Designing a minibinder for a Gfo/Idh/MocA family oxidoreductase

A tyrosine set between glycines in a loop is the landmark of this site on the target, a Gfo/Idh/MocA family oxidoreductase from Alphaproteobacteria. All structures and binding outcomes here come from computation, and none is measured.

Target sequence: MRLQMSNVQIAMIGCGAIADQYYFPALAADKALRAATWIVDPSPESRSRAIRKFGFAEAQQLSSSADLPDSISLAINATPSHLHVTTTMPLIARGINVIVEKPFAEFSDQALSMVDAATGKCLLSVNQYRRLAPSYAKVRALIENDEIGEIRRISWSEGHKFDWPTQSGFYFRRPWGTGRPRGALLDIGVHVLDQICWWIEDTPTPLSVVMDGYGGPEAFVLAKMASGNIEIDLGISFHGKLANSFVIEGSKGTIKGSTHDYARMELKTGKGGWRSIPAVGATGWPAMATRLVTNVTETIAGRDKLLVAAADVIPSLVAIDSLYAAATELWPDSYKEWMA

Starting 94-residue binder: MSEVEKFVKKAFKAFKDGYISPQLFIDNLKYYIASAPQEEFEEVVEEVIELSKELLEKYGYEELAEEVVEELEELAEKELEERRKYPSYYSDEW

The two are predicted to dock like this:
Amino acid sequence: MRLQMSNVQIAMIGCGAIADQYYFPALAADKALRAATWIVDPSPESRSRAIRKFGFAEAQQLSSSADLPDSISLAINATPSHLHVTTTMPLIARGINVIVEKPFAEFSDQALSMVDAATGKCLLSVNQYRRLAPSYAKVRALIENDEIGEIRRISWSEGHKFDWPTQSGFYFRRPWGTGRPRGALLDIGVHVLDQICWWIEDTPTPLSVVMDGYGGPEAFVLAKMASGNIEIDLGISFHGKLANSFVIEGSKGTIKGSTHDYARMELKTGKGGWRSIPAVGATGWPAMATRLVTNVTETIAGRDKLLVAAADVIPSLVAIDSLYAAATELWPDSYKEWMA
Amino acid sequence: MSEVEKFVKKAFKAFKDGYISPQLFIDNLKYYIASAPQEEFEEVVEEVIELSKELLEKYGYEELAEEVVEELEELAEKELEERRKYPSYYSDEW
């Protein structure tokens, strides 16, 4: 079935860490797909490394996406996040279908401009890869099937020690330095709020937000949000591992899970105790990448619909923008005295 | 006062007043250095190390000051290696 996509030419824009760990294993695993893949990166060394490791065709490499041939029907944009808009918009103008890496954009108005430009012109998808993870997809199915009734409360706690060399460090780099760069909320929170918005089918608004990075990008976030009668509690951190779990409390039951166990979650309904629910499907990153690329190529062929339509990612970025706008520092009075 | 000096003073105050542990203090210094723009990276590293060492020693935290210097110098070497490995991520030309 996957080999029936032989007419699709794919451009992989970016030969960095996410390509190496997520996209290239998926693109290279199928001989036909590997042969149909162009790689793009300004660094000749990065392109050479990708060819050597994954076997892409040496003639199908470029230093710039501006030079992509008209035969390209799908581009995957894994450039630095601040360049997502400027790299994606010319592709949309050419009618090339695009998968954009998370975060879709740094700000919700940038994301909206890309969605507006693509409407009626090409397909636009975003790699919110947790939507492709079996456990998260099962949570969504349980909610859709009314297994827990009306959602009343969501709690999400997720933290990871910021580590070196940074996998996310380039999110925070701005050559021009205008304004404070976005940190842990944008990096982790795009996943968190994408799931929450997907589950509740709404855009929550902040009730209280505390975040601090001690002069730099925020290293942690403690937030309360609401959507109608739904209460939402968020804890996000780069200081280290937290509980790394979520709990969804409904009128008929409760779902809980690990943020990174893609194979199962737990469900409690009625008078019964907790049940561990396995989720069917491969849980590795390349399997999720294969699922995403296959979904988009099948949608191009008219046989499917987007699992992660870019328009459906807008609510999470709106929520993230609102959290930044509502945020206060953790220790504002002591900092004022010390910095005076 | 430079942005680096404002950051280091703010982070040190949070540590000194007991809001964050010595390990969180070190981790915040690492985080800040890692977020530095390419053009300023080596200057930021040098200034963060110098200022944090001075403040720590001034307030009697000599052992922590030595740990900070060691940890940040090791971080800086690893970050420079990473930046050389993926130079296109620090380029606006795509």
């Amino acid at each position: 079935m996957r080999l029936q996509m032989s007419n699709v030419q794919i451009a992989m824009i970016g030969c960095g860490a996410i390509a190496d760990q997520y996209y290239f294993p998926a693109l290279a695993a199928d001989k036909a797909l590997r042969a149909a893949t162009w790689i793009v990166d300004p660094s000749p060394e990065s392109r050479s490394r990708a060819i050597r490791k994954f076997g892409f065709a040496e003639a199908q490499q470029l230093s710039s996406s501006a030079d992509l041939p008209d035969s390209i029907s799908l581009a995957i944009n894994a450039t630095p996040s601040h360049l997502h808009v400027t790299t994606t918009m010319p592709l949309i103008a050419r009618g090339i279908n695009v998968i954009v890496e998370k975060p879709f954009a740094e700000f919700s108005d940038q994301a909206l401009s890309m969605v507006d430009a693509a409407t009626g012109k090409c397909l636009l998808s975003v790699n919110q890869y947790r939507r492709l993870a079996p456990s998260y997809a099962k949570v969504r199915a349980l909610i859709e099937n009314d297994e827990i009734g009306e959602i009343r409360r969501i709690s999400w706690s997720e933290g990871h020690k910021f580590d070196w060399p940074t996998q996310s460090g380039f999110y925070f780099r701005r050559p021009w330095g205008t304004g404070r760069p976005r940190g842990a909320l944008l990096d982790i929170g795009v996943h968190v709020l994408d799931q929450i918005c997907w589950w509740i089918e709404d855009t929550p608004t902040p009730l209280s937000v505390v975040m601090d990075g001690y002069g730099g990008p925020e290293a942690f976030v403690l937030a309360k949000m609401a959507s109608g009668n739904i209460e939402i509690d968020l804890g996000i951190s780069f200081h280290g591992k937290l509980a790394n779990s979520f709990v969804i409390e409904g009128s008929k039951g409760t779902i809980k899970g690990s943020t990174h166990d893609y194979a199962r979650m737990e469900l409690k309904t009625g008078k019964g105790g907790w049940r561990s629910i396995p989720a069917v499907g491969a849980t590795g990153w390349p399997a999720m990448a294969t699922r995403l690329v296959t979904n988009v190529t099948e949608t191009i062929a008219g046989r499917d619909k987007l699992l992660v339509a870019a328009a459906d990612v807008i609510p999470s970025l709106v929520a993230i923008d609102s959290l930044y706008a509502a945020a206060t520092e953790l220790w504002p009075d002591s900092y004022k005295e010390w910095m005076a | 006062m430079s942005e680096v000096e404002k950051f280091v003073k703010k982070a040190f105050k949070a540590f000194k007043d007991g809001y964050i542990s010595p390990q969180l203090f070190i981790d915040n210094l690492k985080y800040y250095i890692a977020s530095a723009p390419q053009e300023e990276f080596e200057e930021v590293v040098e200034e963060v190390i110098e200022l944090s060492k001075e403040l720590l020693e001034k307030y009697g935290y000599e052992e922590l000051a030595e740990e900070v210097v060691e940890e940040l110098e090791e971080l800086a070497e690893k970050e420079l290696e990473e930046r050389r490995k993926y130079p296109s991520y620090y380029s606006d030309e795509w």

Each mutant is made from, and compared with, the best design so far, called the reference. Edits are always to the binder.

1. Should A11P, A14L and L75M go into the affinity-maturation round? They are optional; predicted binding is about the same. In helix 1, Pro11 sits against target Tyr214, which alanine only grazes, and Leu14 reaches beyond that ring to target Trp331 and Tyr335. Met75 in helix 4 meets target Trp164 as leucine does. Binder Asn28 loses its hydrogen bond to target His239, perhaps offsetting the added packing. The starting design remains the reference.

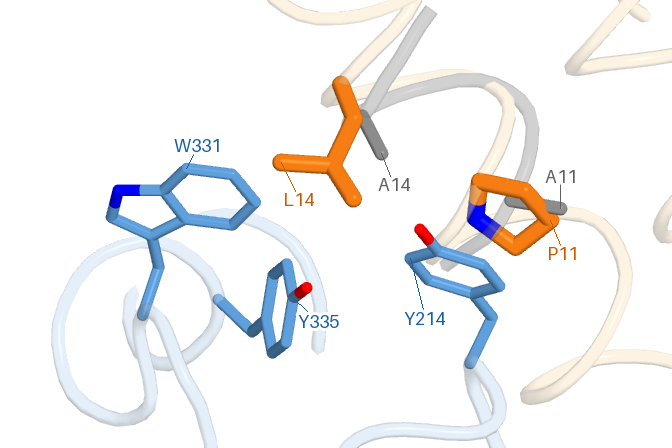
A14L and A11P are shown with old side chains in gray, new ones in orange, and target Tyr214, Trp331 and Tyr335 in blue. Each close-up shows one of several predicted models, with close polar atoms joined by dashes; the description keeps to bonds found in a majority of the models.

2. Do F7L, A11S, K13Y and S91G confer improved recognition of the target? No, predicted recognition worsens. In the reference's helix 1, Phe7 lies against target Tyr214 and Gly215, and Lys13 against target Trp338; binder Ala11 and Ser91 make only glancing contacts. The mutant cannot be placed reliably, so the loss of aromatic packing at position 7 is just one possible cause.

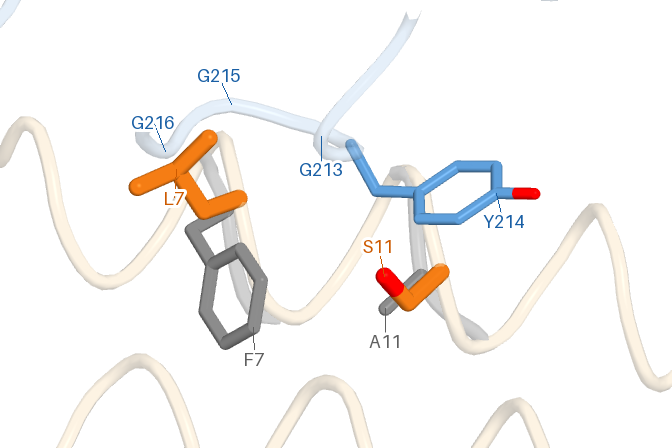
F7L and A11S are overlaid on the reference pose beside target Gly213, Tyr214, Gly215 and Gly216.

3. Do K13R, Y31Q, Y59V and E82D compromise recognition? Yes, recognition is predicted to suffer. The reference's Tyr31, in helix 2, nestles among target Phe162, Phe172, Pro217, Ala219 and Phe238 and hydrogen-bonds to the target backbone. Glutamine probably fills that nonpolar pocket poorly. However, the mutant's pose is uncertain, and it also alters the contacts of binder Lys13 and, marginally, Tyr59 with target Trp338, and of binder Glu82 with target Pro165.

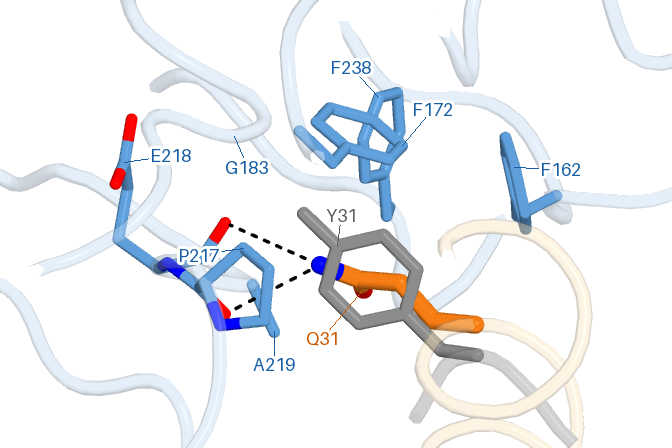
Y31Q is shown among target Phe162, Phe172, Pro217, Glu218 and Phe238.

4. Does the mutant with K85P and Y90R bind less well than the reference? Yes, far less well, by prediction. Binder Lys85, at the end of helix 4, only brushes target Ser46 and Arg49, and Tyr90 in the tail skims target Arg173. Such light contacts do not explain the drop, and no dependable pose emerges. Proline may distort the entry to the tail, or the new arginine may repel target Arg173.

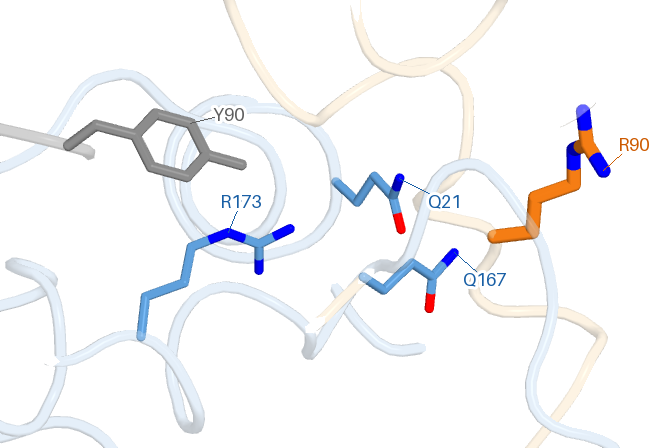
Y90R is overlaid on the reference pose near target Gln21, Gln167 and Arg173.

5. Should K85S and S88Y go into affinity maturation? No; they are predicted to undermine binding severely. In the reference's tail, Ser88 hydrogen-bonds to target Asp41 and rests on target Pro42. Tyrosine may be too bulky to reproduce that close fit. With the mutant's placement unresolved, a cost from shortening binder Lys85 is also possible.

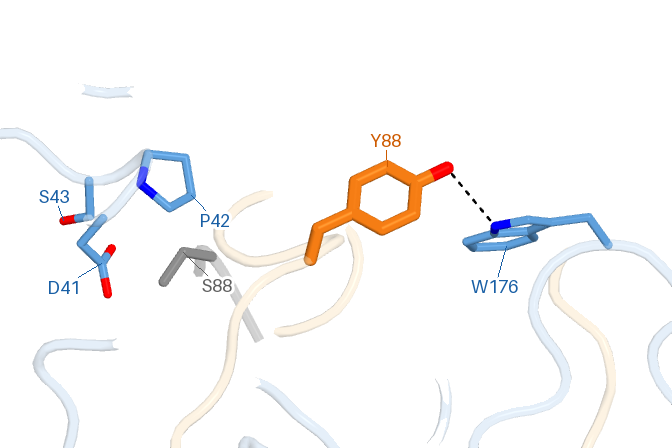
S88Y is shown beside target Asp41, Pro42, Ser43 and Trp176.

6. Do K13F, A34T, R83E and Y86F improve recognition? No, computed recognition is much worse. In the reference, Lys13, Ala34 and Tyr86 touch target Trp338, Trp164 and Gly16 respectively, while Arg83 in helix 4 has no lasting partner. Threonine might crowd target Trp164, and phenylalanine removes a hydroxyl from the tail, but there is no trustworthy pose to test either explanation.

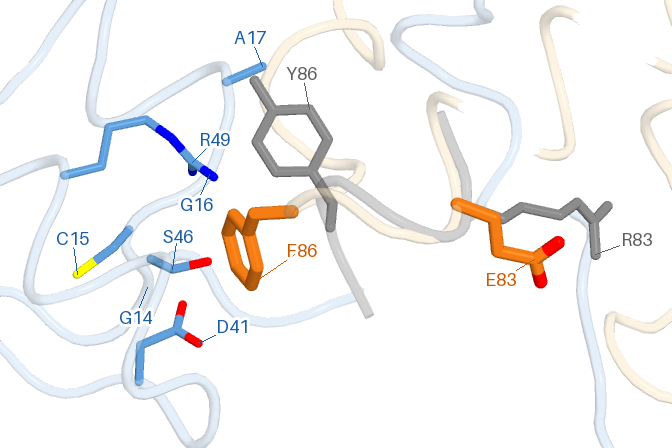
Y86F and R83E are overlaid on the reference pose near target Gly16, Asp41, Ser46 and Arg49.

7. Do K10M, A14M, Y19L and R83W compromise recognition? Yes, modelled recognition declines, and the pose becomes uncertain. The reference's Lys10, in helix 1, lies along target Tyr214, Tyr335 and Met339 and forms a salt bridge with target Glu329, which methionine cannot do. Enlarging binder Ala14 beside target Tyr214, removing the binder's Tyr19 ring from target Trp331, or adding tryptophan at the unengaged position 83 could also contribute.

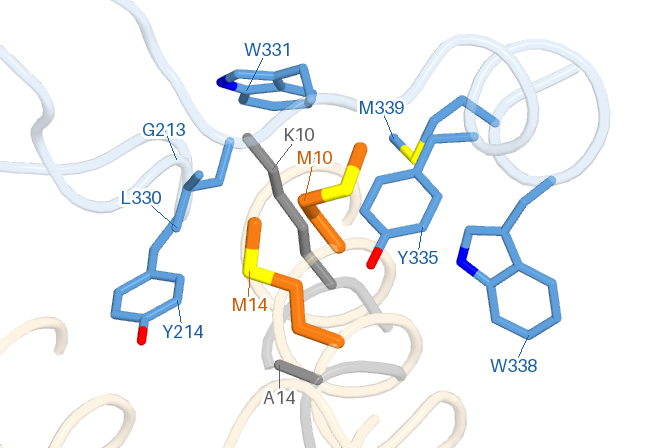
K10M and A14M are shown with target Tyr214, Trp331, Tyr335 and Met339.

8. Does the mutant with K9H, Y32H and D92R bind less well than the reference? Yes, it is expected to bind far less well. In the reference, Lys9 contacts target Trp338 and Met339, Tyr32 covers target Gly216, and the tail's Asp92 lightly meets target His82, Leu83 and Trp176. Reversing a tail charge or shrinking the ring in helix 2 might matter, but without a credible pose the cause stays open.

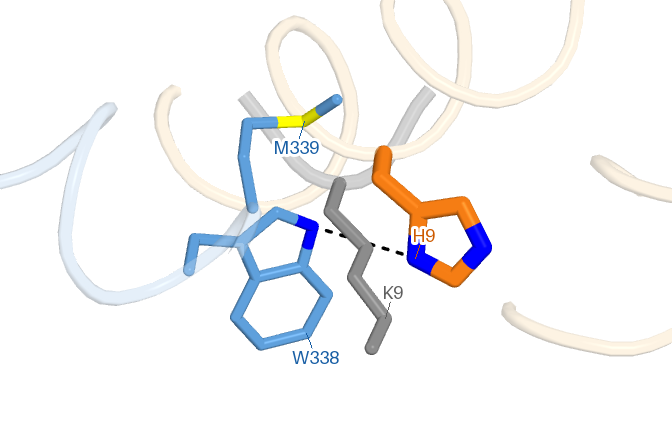
K9H is shown next to target Trp338 and Met339.

9. Should A11V, L24I and Q38H go into affinity maturation? Yes; they are predicted to boost binding greatly. Val11 turns a glancing contact with target Tyr214 into real packing, plausibly because its branched side chain reaches the ring. Ile24 in helix 2 keeps leucine's contact with target His239, and position 38 in helix 3, previously unengaged, now brushes target Phe172. Binder Tyr31 also gains packing with target Tyr171 and a hydrogen bond to the backbone of target Ala184. No edit can be credited alone, and all three enter the new reference.

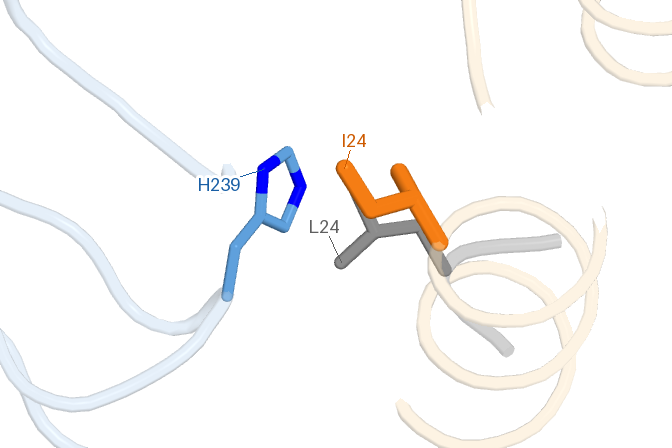
L24I is shown against target His239.

10. Do K10S, K13R and P37E confer improved recognition? No, predicted recognition worsens. Ser10 hydrogen-bonds to the backbone of target Tyr214 but gives up lysine's packing on target Tyr214, Tyr335 and Met339. Position 13 leaves target Trp338 and merely grazes Tyr335. In a binder loop, Glu37 trades proline's contacts with target Pro175 and Trp176 for a salt bridge to target Arg173. The polar gains apparently fail to repay the lost packing.

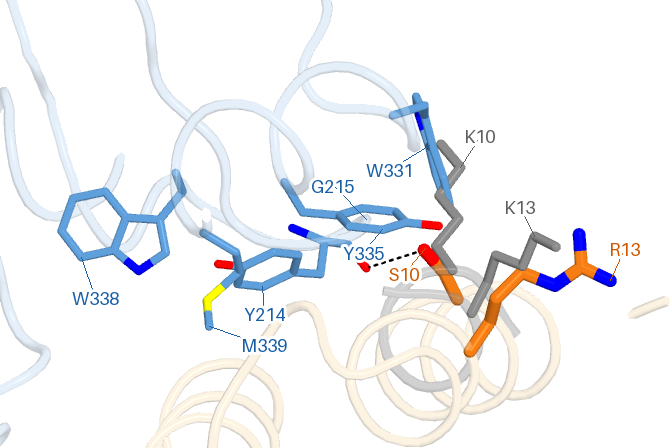
K10S and K13R are shown with target Tyr214, Tyr335, Trp338 and Met339.

11. Do V11A and Y90W compromise recognition? Yes, computed recognition falls. Restored to alanine, position 11 scarcely reaches target Tyr214, while the tail's Trp90 leans on target Arg173 instead of tyrosine's partner, Phe172. Binder Glu79 also loses touch with target Pro165. This fits a benefit from valine at position 11, though the tail edit may share the blame.

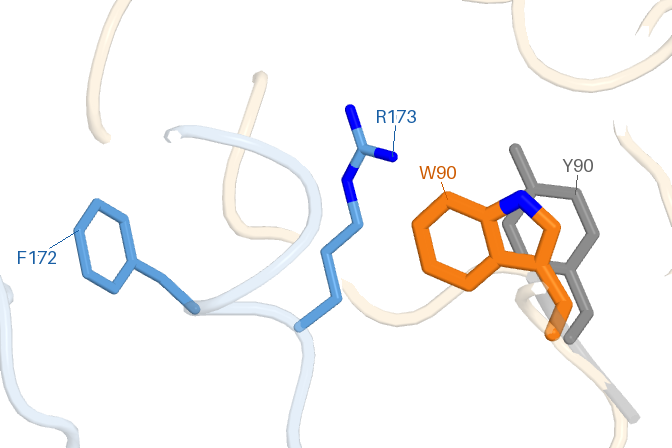
Y90W is shown beside target Phe172 and Arg173.

12. Does the mutant with F12W and L56A bind less well than the reference? No, it is predicted to bind better. Direct contacts do not explain this: Trp12 in helix 1 loses phenylalanine's contact with target Trp338, and position 56 in helix 3 has no steady target partner either way. The helices may repack, since binder Ile20 and Ile24 now reach target Tyr335 and binder Asp27 hydrogen-bonds to target His239, while binder Met1 and Lys6 leave target Met339. Both edits are carried forward.

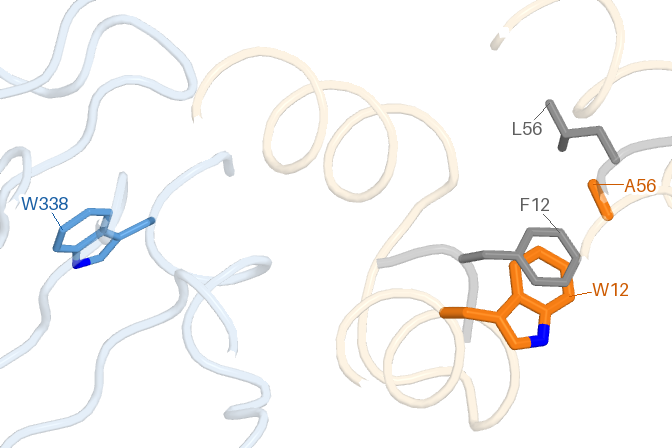
F12W and L56A are shown with target Trp338.

13. Should I24M, N28S, A36S and E39A go into affinity maturation? No; they are expected to weaken binding. In helix 2, Met24 leaves target His239 and Tyr335 for Met339. Ser28, probably too short, loses asparagine's hydrogen bonds to target Asp212 and Gly213 and its packing on Tyr214. Binder Ser36 drops faint contacts, and Ala39 forfeits a salt bridge to target Arg173. Any of these losses could count.

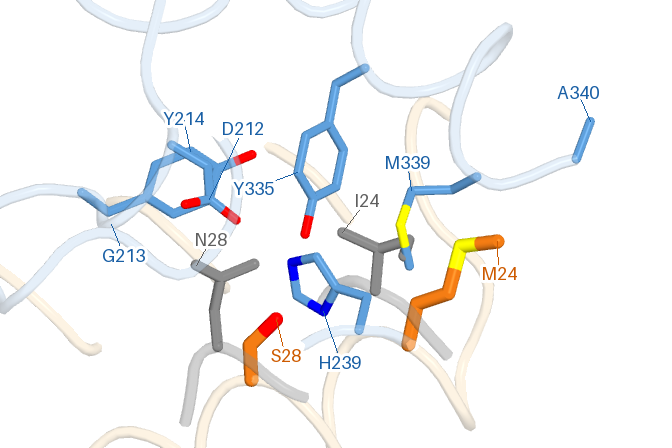
I24M and N28S are shown with target Asp212, Tyr214, His239, Tyr335 and Met339.

14. Do K9E, V11I, N28H and E71Q improve recognition? Yes, predicted recognition improves. His28 keeps asparagine's links to target Asp212 and Tyr214, loses the bond to Gly213 and gains one to His239. Its ring can both pack and hydrogen-bond, which may suit this partly polar, partly aromatic spot. Ile11 stays on target Tyr214, and binder positions 9 and 71 remain unengaged. The edits are not tested separately, and all four are kept.

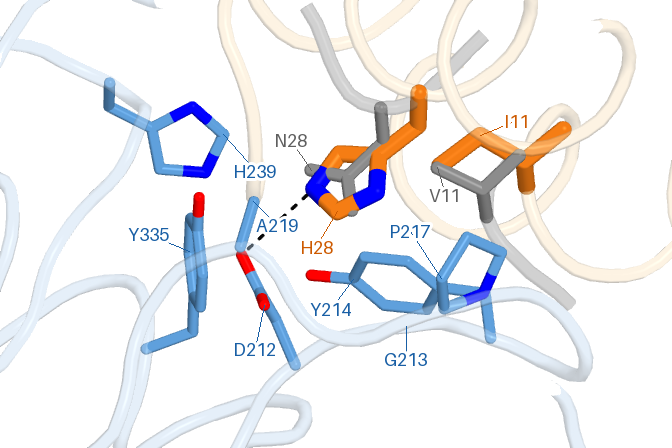
N28H and V11I are shown with target Asp212, Gly213, Tyr214 and His239.

This last mutant is the best overall, predicted to bind far better than the start. It differs from the start by K9E, A11I, F12W, L24I, N28H, Q38H, L56A and E71Q.

Final sequence: MSEVEKFVEKIWKAFKDGYISPQIFIDHLKYYIASAPHEEFEEVVEEVIELSKELAEKYGYEELAEEVVEQLEELAEKELEERRKYPSYYSDEW

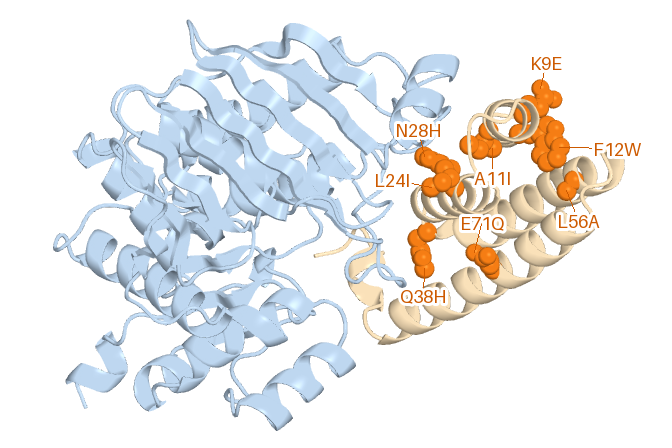
The final complex is shown with the target in pale blue, the binder in pale orange, and side chains that differ from the start as orange spheres.

What does this target want from a binder? The predictions favor surrounding target Tyr214 with an aromatic ring at binder position 7, valine or isoleucine at 11, and a lysine at 10 that also pairs with target Glu329. In helix 2, they favor Ile24 against target His239, His28 bonding to target Asp212 and His239, and Tyr31 in the pocket by target Phe172 and Pro217. The binder's small Ala34, nonpolar Leu75 and long Glu79 cover target Trp164. In the tail, a small hydrogen-bonding Ser88 meets target Asp41, and Trp94, never edited, lies against target Ile13, Pro42 and Pro80.

Because the edits come in groups, the warnings are inferences. The predictions disfavor mutants that shorten binder positions 10, 11 or 28, remove the rings at 7 or 31, or put proline, extra bulk or positive charge in or just before the tail.